Q: How does a small helical binder cover a surface where exposed hydrophobic side chains and backbone groups lie among both positive and negative charges? That is the problem at this site on a bacterial DUF427 domain-containing protein.

The target sequence is: MSEAPVPSGYQQRPDYRVDLLARTNVMTATLESRRLASSDACLVVDEQDHGLVVYFPRDSVDLTQLEAVDLHTVCPFKGEASYWTVPGGDRPWIAWTYPHPHPPVARLAGYIAFDQSVVAVTIGAGRYTGVRS

The starting minibinder, 72 residues long, is: SKEKEKIKKEFLKAMEKALGNEEAENIVLIKIMKDVKNAKTEKMRLHLRDTFFELDDMIIEYEKEQAAKANQ

A model of the two together, with the target as the first chain:
Amino acid sequence: MSEAPVPSGYQQRPDYRVDLLARTNVMTATLESRRLASSDACLVVDEQDHGLVVYFPRDSVDLTQLEAVDLHTVCPFKGEASYWTVPGGDRPWIAWTYPHPHPPVARLAGYIAFDQSVVAVTIGAGRYTGVRS
Amino acid sequence: SKEKEKIKKEFLKAMEKALGNEEAENIVLIKIMKDVKNAKTEKMRLHLRDTFFELDDMIIEYEKEQAAKANQ
């Protein structure tokens, strides 16, 4: 009972699927002509009943182009989300993170995702950059 | 099952043509990501998800092969 105050849906649906798949090819997030993120260490999140969402390591995201908003929502399986938007725009949010994900998806901590209907995510050619791949 | 096989073959064929061209590869991946989002059943969604990763793996393997050739 010392877990986050956000309720967990896994008690009622222990077989709910959220697969976190690490990728090594370069992925980018671009809003219009502005690069918001680029990383070869993204997670592709395959959540039941959702489309595939690319999550970028927080340190690969240019947060100087974003503004945190006072909006918090709850996913029963991923936890409480915090949000960013574009300064001066009219969108309520464009990016989010789960600072304290539920244990089955703990790896999401430290990642940021974008609204892929407006932020173009490019999944690059997987440039071989060295020995580690 | 026949529809699933046809869809996968079309994506694999498209990716085979796209390998080595980053823009073309990305077009194929983005298309299948949209299809995963729009799938009408969980079974079709999982099939498309598996196909997406197969396509992404094709790119990774292609790049490994090209890097190995460049180092020879």
């Amino acid at each position: 009972m010392s877990e986050a105050p956000v309720p967990s849906g896994y008690q009622q649906r222990p077989d709910y699927r959220v697969d976190l798949l690490a990728r090594t090819n370069v992925m980018t997030a671009t809003l219009e002509s502005r690069r918001l993120a680029s990383s070869d260490a993204c997670l592709v999140v395959d959540e039941q009943d959702h489309g595939l969402v690319v999550y970028f390591p927080r340190d690969s995201v240019d947060l100087t182009q974003l503004e945190a908003v006072d909006l918090h929502t709850v996913c029963p399986f991923k936890g409480e989300a915090s949000y960013w938007t574009v300064p001066g725009g009219d969108r309520p949010w464009i990016a989010w993170t789960y600072p304290h994900p539920h244990p089955p998806v703990a790896r999401l901590a430290g990642y940021i995702a974008f609204d892929q209907s407006v932020v173009a995510v490019t999944i690059g050619a997987g440039r071989y950059t060295g020995v580690r791949s | 099952s026949k529809e699933k096989e046809k869809i996968k073959k079309e994506f694999l064929k498209a990716m085979e043509k796209a390998l080595g061209n980053e823009e073309a590869e990305n077009i194929v991946l983005i298309k299948i990501m949209k299809d995963v989002k729009n799938a009408k059943t969980e079974k079709m969604r999982l099939h498309l998800r598996d196909t997406f990763f197969e396509l992404d793996d094709m790119i990774i393997e292609y790049e490994k092969e090209q890097a190995a050739k460049a180092n020879q």

A: It has to bury nonpolar surface without stranding the neighboring polar groups, and this design meets the site with its second and third helices. All structures and outcomes here are computed, so stronger and weaker refer to predictions and never to measured affinities.

Q: What does R45K do?

A: The binder's Arg45, in helix 3, forms a salt bridge with target Asp46 and hydrogen bonds to the backbone of Glu47 and His50, close to the like charge of Arg17. Predicted binding is essentially unchanged with lysine. It makes the same contacts, which suggests that either long, positive side chain can serve. Arg45 stays.

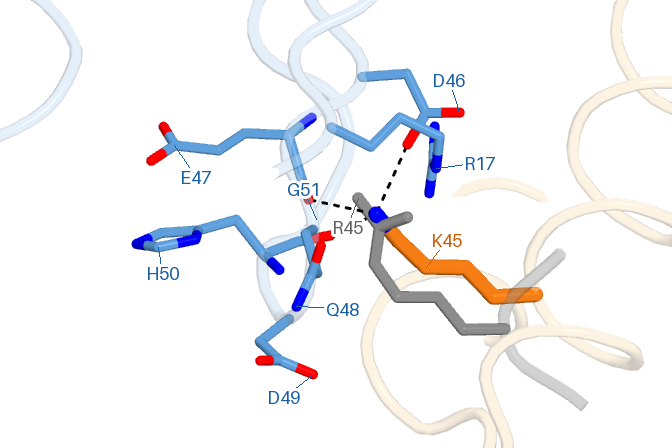
R45K is shown with the old side chain in gray, the new one in orange, and target residues including Arg17, Asp46, Glu47 and His50 in blue. Throughout, dashed lines are the polar contacts of just the one model drawn; the text goes by what most predictions agree on, which may be fewer bonds.

Q: And N26Q, in helix 2?

A: Asn26 rests against target Thr122 and hydrogen bonds to the backbone of Ile123. The mutation is predicted to stabilize the complex, and this mutant becomes the best design so far. Glutamine has the same partners, so the contacts alone don't explain the gain, though its extra methylene may ease the reach.

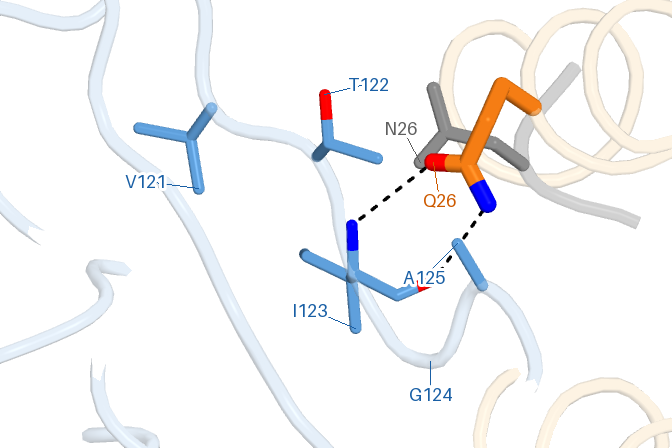
N26Q appears beside the target stretch from Val121 to Ala125.

Q: What happens with F53D?

A: Phe53, in helix 3, lies against target Leu21, Arg23 and Val44. Computed binding goes down sharply, and the mutant cannot be placed reliably on the target. A short, charged side chain probably suits this largely nonpolar patch poorly, even with an arginine nearby.

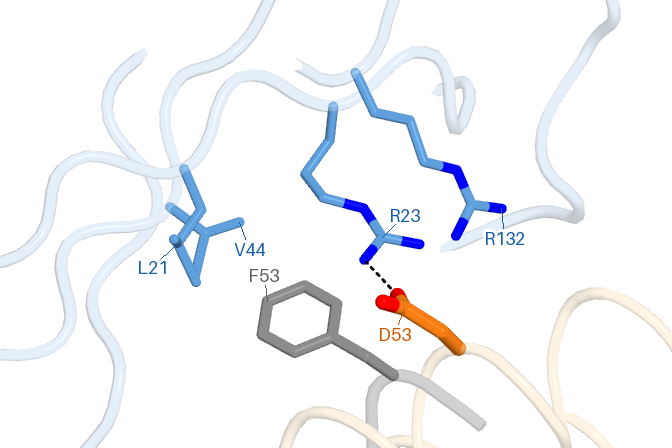
F53D is shown with target Leu21, Arg23, Val44 and Arg132.

Q: How about F53L together with E63D?

A: Phe53 covers that same patch, while Glu63, farther along helix 3, has no consistent partner in the best design so far. Predicted binding is much stronger, and both mutations are carried forward. Leu53 still touches target Leu21 and Arg23, while the binder's Phe52 picks up Val44. Asp63 forms a salt bridge with target Arg127, and binder Glu22 hydrogen bonds to the backbone of target Gly126. A better hydrophobic fit and the new charge pair could both contribute, but this mutant cannot separate them.

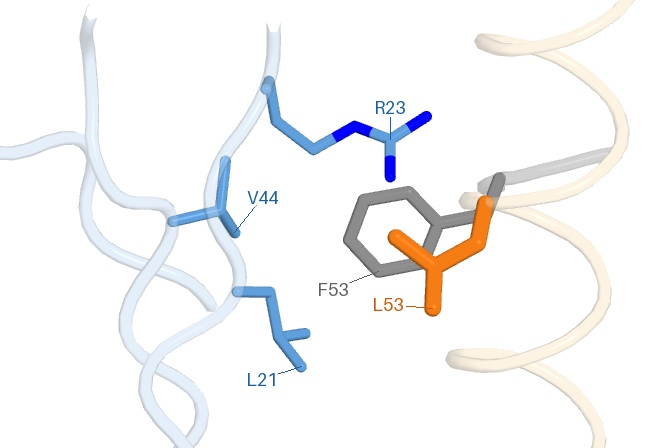
F53L is drawn with target Leu21, Arg23 and Val44.

Q: What comes of combining Q26H and R49L?

A: Gln26 touches target Thr122 and hydrogen bonds to the backbone of Val121 and Ile123. Arg49, in helix 3, forms salt bridges with target Asp19 and Asp46 and leans on Leu21. The pair is predicted to destabilize the complex severely, leaving no trustworthy binding arrangement. Placing leucine beside those acidic groups is a plausible cause, although histidine may share the blame.

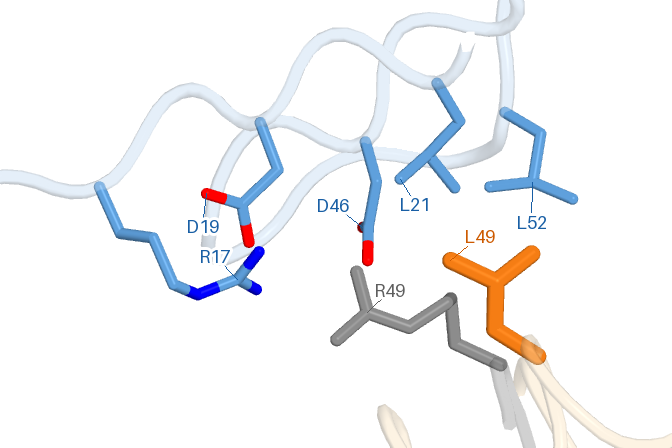
R49L is shown among target Arg17, Asp19, Leu21, Asp46 and Leu52.

Q: What about M33L?

A: Met33, in helix 2, sits against target Leu52. Computed binding goes down. Leu33 only grazes Leu52 and Ile123, binder Phe52 loses target Val44, and binder Glu22 loses Ala125 and Gly126. Methionine's longer, flexible chain may reach a surface that branched leucine cannot.

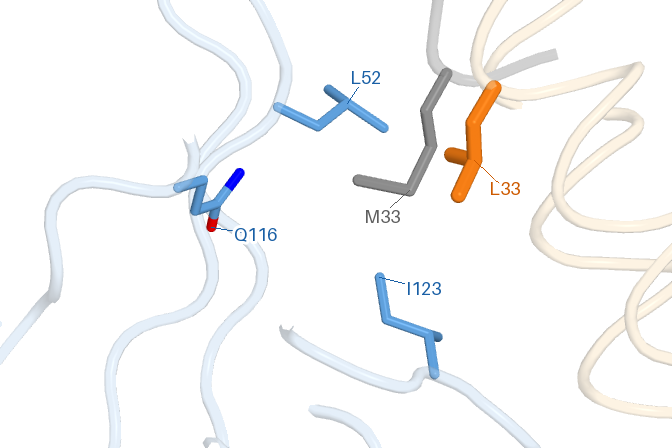
M33L appears with target Leu52, Gln116 and Ile123.

Q: How does R45H fare?

A: Arg45 still pairs with target Asp46 and bonds to the backbone of Glu47 and His50, near Arg17. With histidine, predicted binding is stronger, making this the best design so far. His45 rests on Asp46 and hydrogen bonds to it, while binder Glu22 gains a hydrogen bond to the backbone of target Tyr128. A mostly neutral histidine may relieve repulsion from Arg17, which lysine would not do.

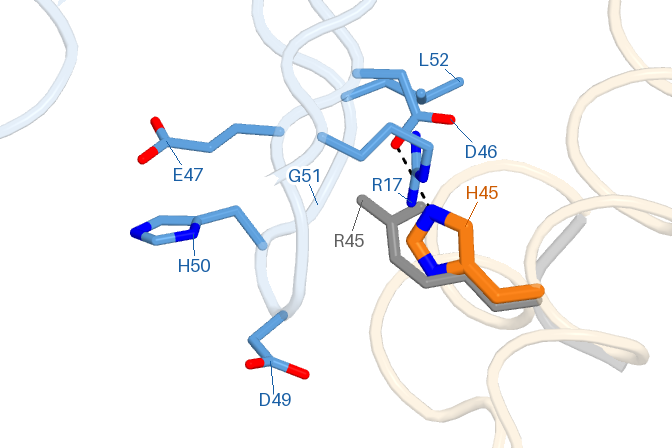
R45H is shown with nearby target residues including Arg17, Asp46, Glu47 and His50.

Q: What is the effect of D57F?

A: Asp57, in helix 3, makes a salt bridge with target Arg23. Predicted binding is far weaker for this mutant. The ring hardly reaches Arg23, and although binder Ala67 gains contact with target Tyr128, Glu22 loses its hydrogen bond there and Phe52 leaves Val44. The likely cost is trading a charge pair for a bulky group with little to cover.

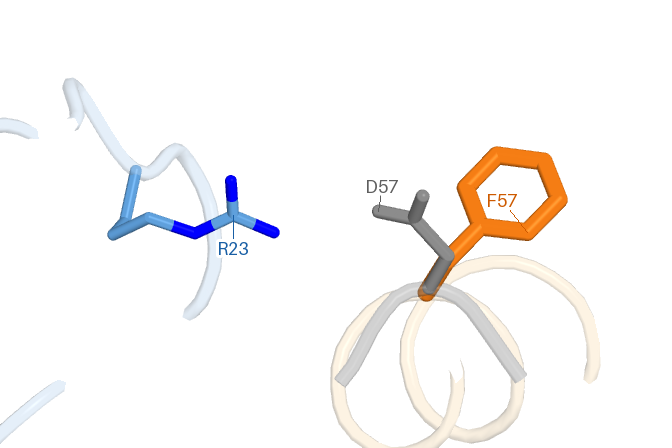
D57F is drawn beside target Arg23.

Q: And L53F, which restores the starting residue?

A: Leu53 contacts target Leu21 and Arg23. Computed binding drops steeply. Phe53 keeps those partners and regains Val44, but binder Phe52 loses Val44, Gln26 loses its packing against Ile123, and Glu22 loses its bond to Tyr128. This isolates a benefit of leucine, perhaps because the smaller side chain lets its neighbors settle. Touching more of the target at one position need not help the whole interface.

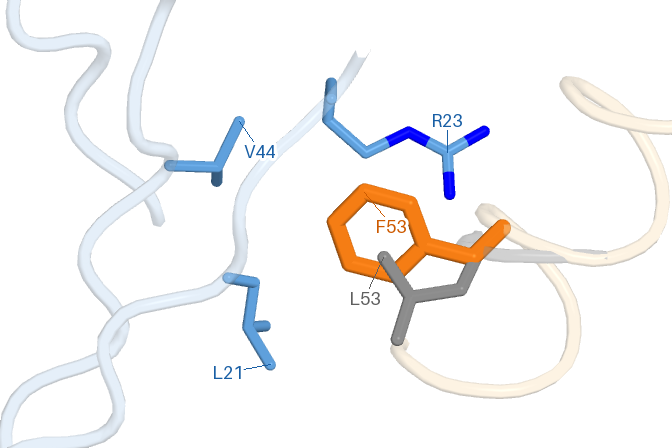
L53F is shown with target Leu21, Arg23 and Val44.

Q: What does N21D change?

A: Asn21 lies in the loop before helix 2, with no lasting target contact. Predicted binding stays about level, so asparagine is retained. Aspartate finds no partner either, which probably explains the indifference, even though binder Glu22 loses its hydrogen bond to target Tyr128.

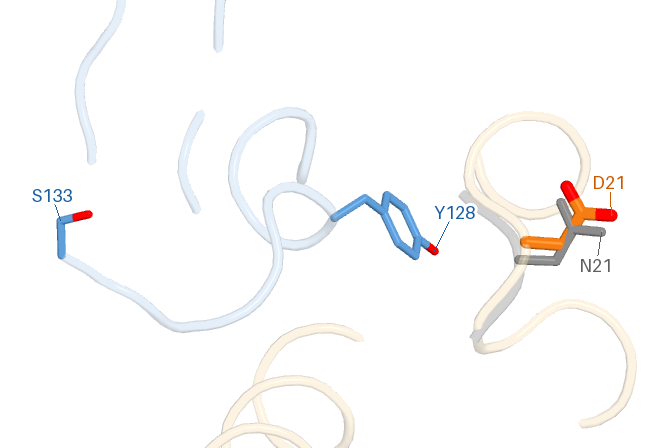
N21D appears with target Tyr128 and Ser133.

Q: What about its neighbor, with E22L?

A: Glu22, in helix 2, lies against target Arg127 and Tyr128, with a salt bridge to the former and a hydrogen bond to the latter's backbone. Leucine is predicted to destabilize the complex. It merely brushes target Gly126, and contacts rearrange around His50 to Leu52. A nonpolar side chain presumably cannot replace the carboxylate's interactions.

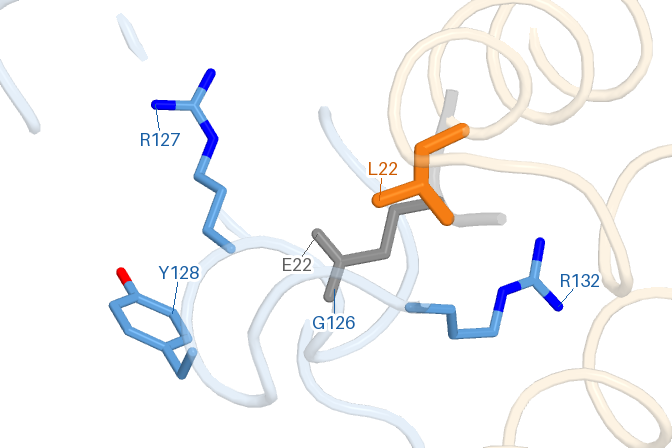
E22L is drawn with target Gly126, Arg127, Tyr128 and Arg132.

Q: How do L46E and R49N behave together?

A: In helix 3, Leu46 rests on target Arg17, and Arg49 bridges Asp19 and Asp46 while touching Leu21. Computed binding falls a long way, and no dependable model of the complex emerges. Removing a positive charge and adding a negative one near those aspartates may be the trouble, but neither mutation is tested alone.

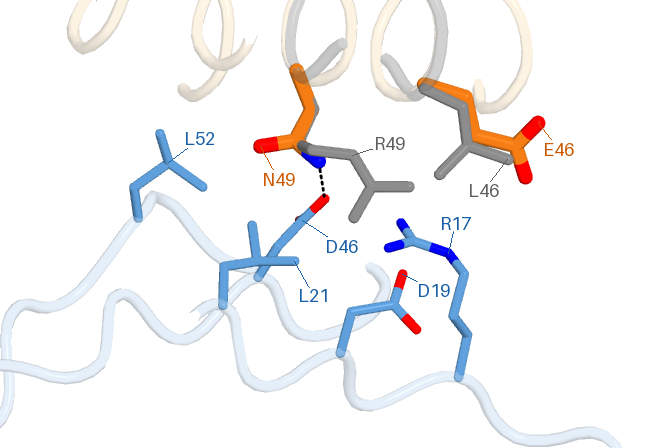
R49N and L46E are shown with target Arg17, Asp19, Leu21, Asp46 and Leu52.

Q: And N21A with D57Q?

A: Asn21 has no regular partner, whereas Asp57 pairs with target Arg23. Predicted binding is weaker. Neither new residue holds a contact, and the binder's contacts shift around target His50 to Leu52. The lost salt bridge is the likelier cause, in keeping with D57F, although an effect of alanine cannot be excluded.

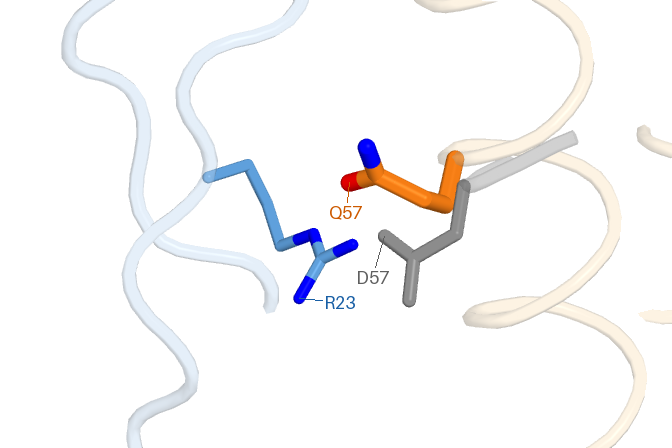
D57Q appears beside target Arg23.

Q: What follows from K37I?

A: Lys37, in helix 2, lies against target Gly51. The mutation is predicted to destabilize the complex greatly. Ile37 makes no consistent contact, and binder Glu22 loses its bond to target Tyr128. Shorter, beta-branched isoleucine may lack the reach, but these contacts hardly explain so large an effect.

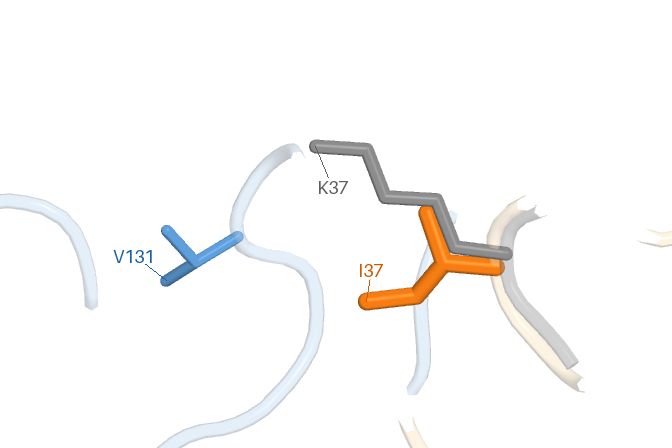
K37I is shown with target Val131, with the old binder laid onto the new pose.

Q: What happens when Q26R accompanies V36I?

A: Gln26 touches target Thr122 and Ile123 and hydrogen bonds to the latter's backbone. Val36, also in helix 2, contacts target Leu52. Predicted binding is much weaker. Arg26 keeps only Thr122, and although Ile36 still meets Leu52, binder Lys37 and Phe52 lose Gly51 and Val44, respectively. The missing backbone bond may matter, as may the added bulk at position 36.

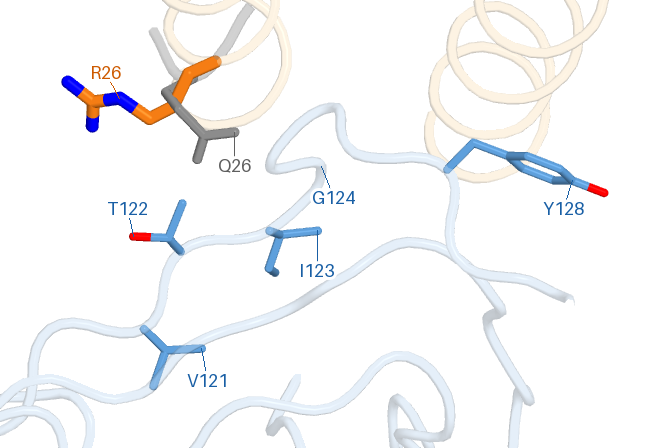
Q26R is drawn with target Val121 through Gly124 and Tyr128.

Q: How about G20A plus E23D?

A: Gly20, in the binder's loop, only skims target Arg132, and Glu23, in helix 2, has no persistent contact. Computed binding goes down. Neither replacement engages the target, yet contacts shift around its Gly51, Ile123 and Tyr128. Direct contacts offer little explanation, though alanine might restrict a loop shape that glycine allows.

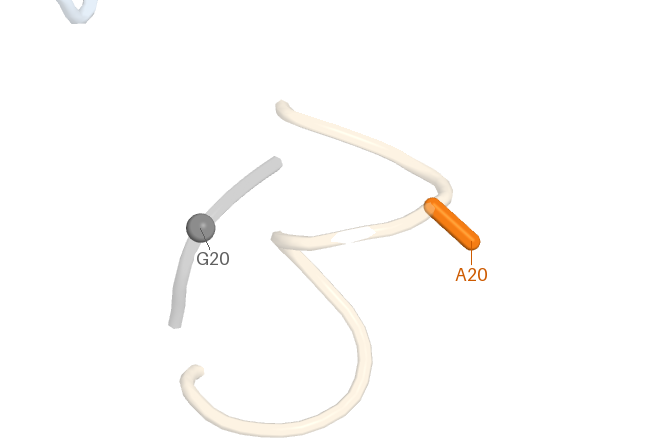
G20A is shown with the old binder laid onto the new pose and no target residue near enough to draw.

Q: What does L53F do when paired with D63E?

A: Leu53 touches target Leu21 and Arg23, and Asp63 both rests on Arg127 and pairs with its charge. With both reverted, predicted binding is weaker. Glu63 keeps the salt bridge without the packing, and Phe53 again takes target Val44 from binder Phe52. The ring is the probable cause. Since the loss is milder than with L53F alone, it gives no evidence that aspartate beats glutamate at position 63.

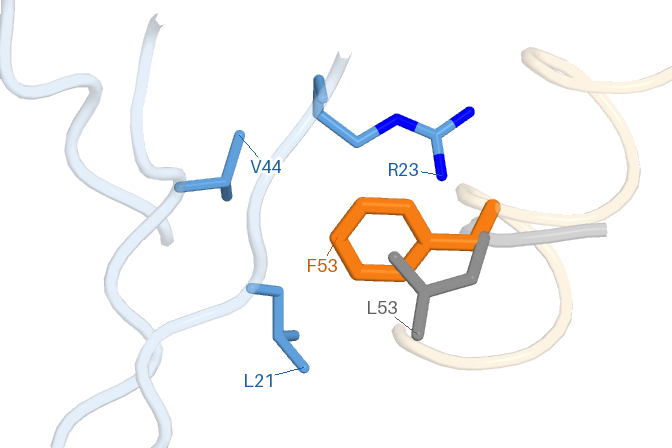
L53F appears among target Leu21, Arg23 and Val44.

Q: And R49K?

A: Arg49 forms salt bridges with target Asp19 and Asp46 and lies against Leu21. Lysine is predicted to destabilize the complex. It still touches Leu21 and Asp46, but the salt bridges disappear. Charge alone seems insufficient here, as arginine's broad guanidinium group can probably span the acids in a way that lysine's amine cannot.

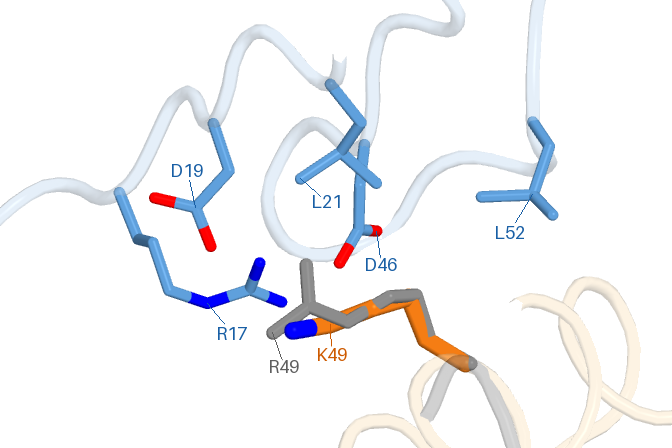
R49K is shown with target Arg17, Asp19, Leu21, Asp46 and Leu52.

Q: Which design comes out best overall?

A: The one carrying N26Q, R45H, F53L and E63D. Its predicted binding is much stronger than the starting design's, and its interface is modelled with confidence.

Its sequence is: SKEKEKIKKEFLKAMEKALGNEEAEQIVLIKIMKDVKNAKTEKMHLHLRDTFLELDDMIIEYDKEQAAKANQ

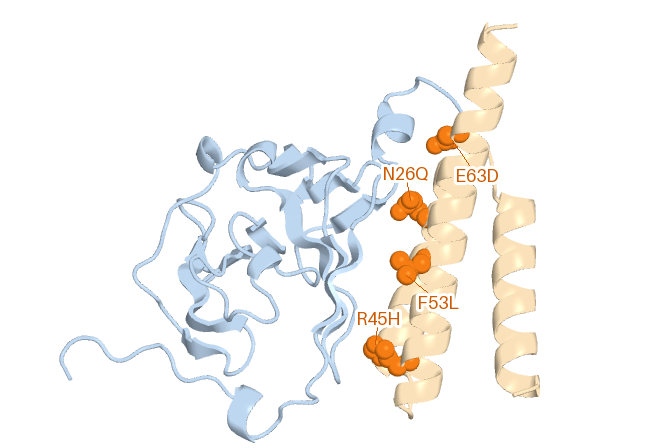
The whole final complex shows the target in pale blue and the binder in pale orange, with side chains that differ from the start as orange spheres.

Q: So what does this target want from a binder?

A: The predictions favor a hydrophobic center with carefully sized side chains. The binder's Leu29, Met33, Val36 and Phe52 together cover target Val44, Leu52 and Ile123, while Leu53 covers Leu21 and Arg23. Methionine is preferred to leucine at position 33, and leucine to phenylalanine at 53.

Around that center, they favor matched polar groups. Binder Arg49 spans target Asp19 and Asp46, with histidine at 45 in place of a fully positive residue near target Arg17. Binder Gln26 bonds to the backbone of Ile123, and Lys37 reaches Gly51. Binder acids face the target's arginines: Asp56 and Asp57 meet Arg23, Glu42 meets Arg17, and Glu22, Glu25 and Asp63 meet Arg127. Of these acids, only Glu22 and Asp57 are tested by single mutations.

The predictions argue against aspartate at binder position 53, removing the acids at 22 or 57, isoleucine at 37, and replacing Arg49, even with another positive side chain.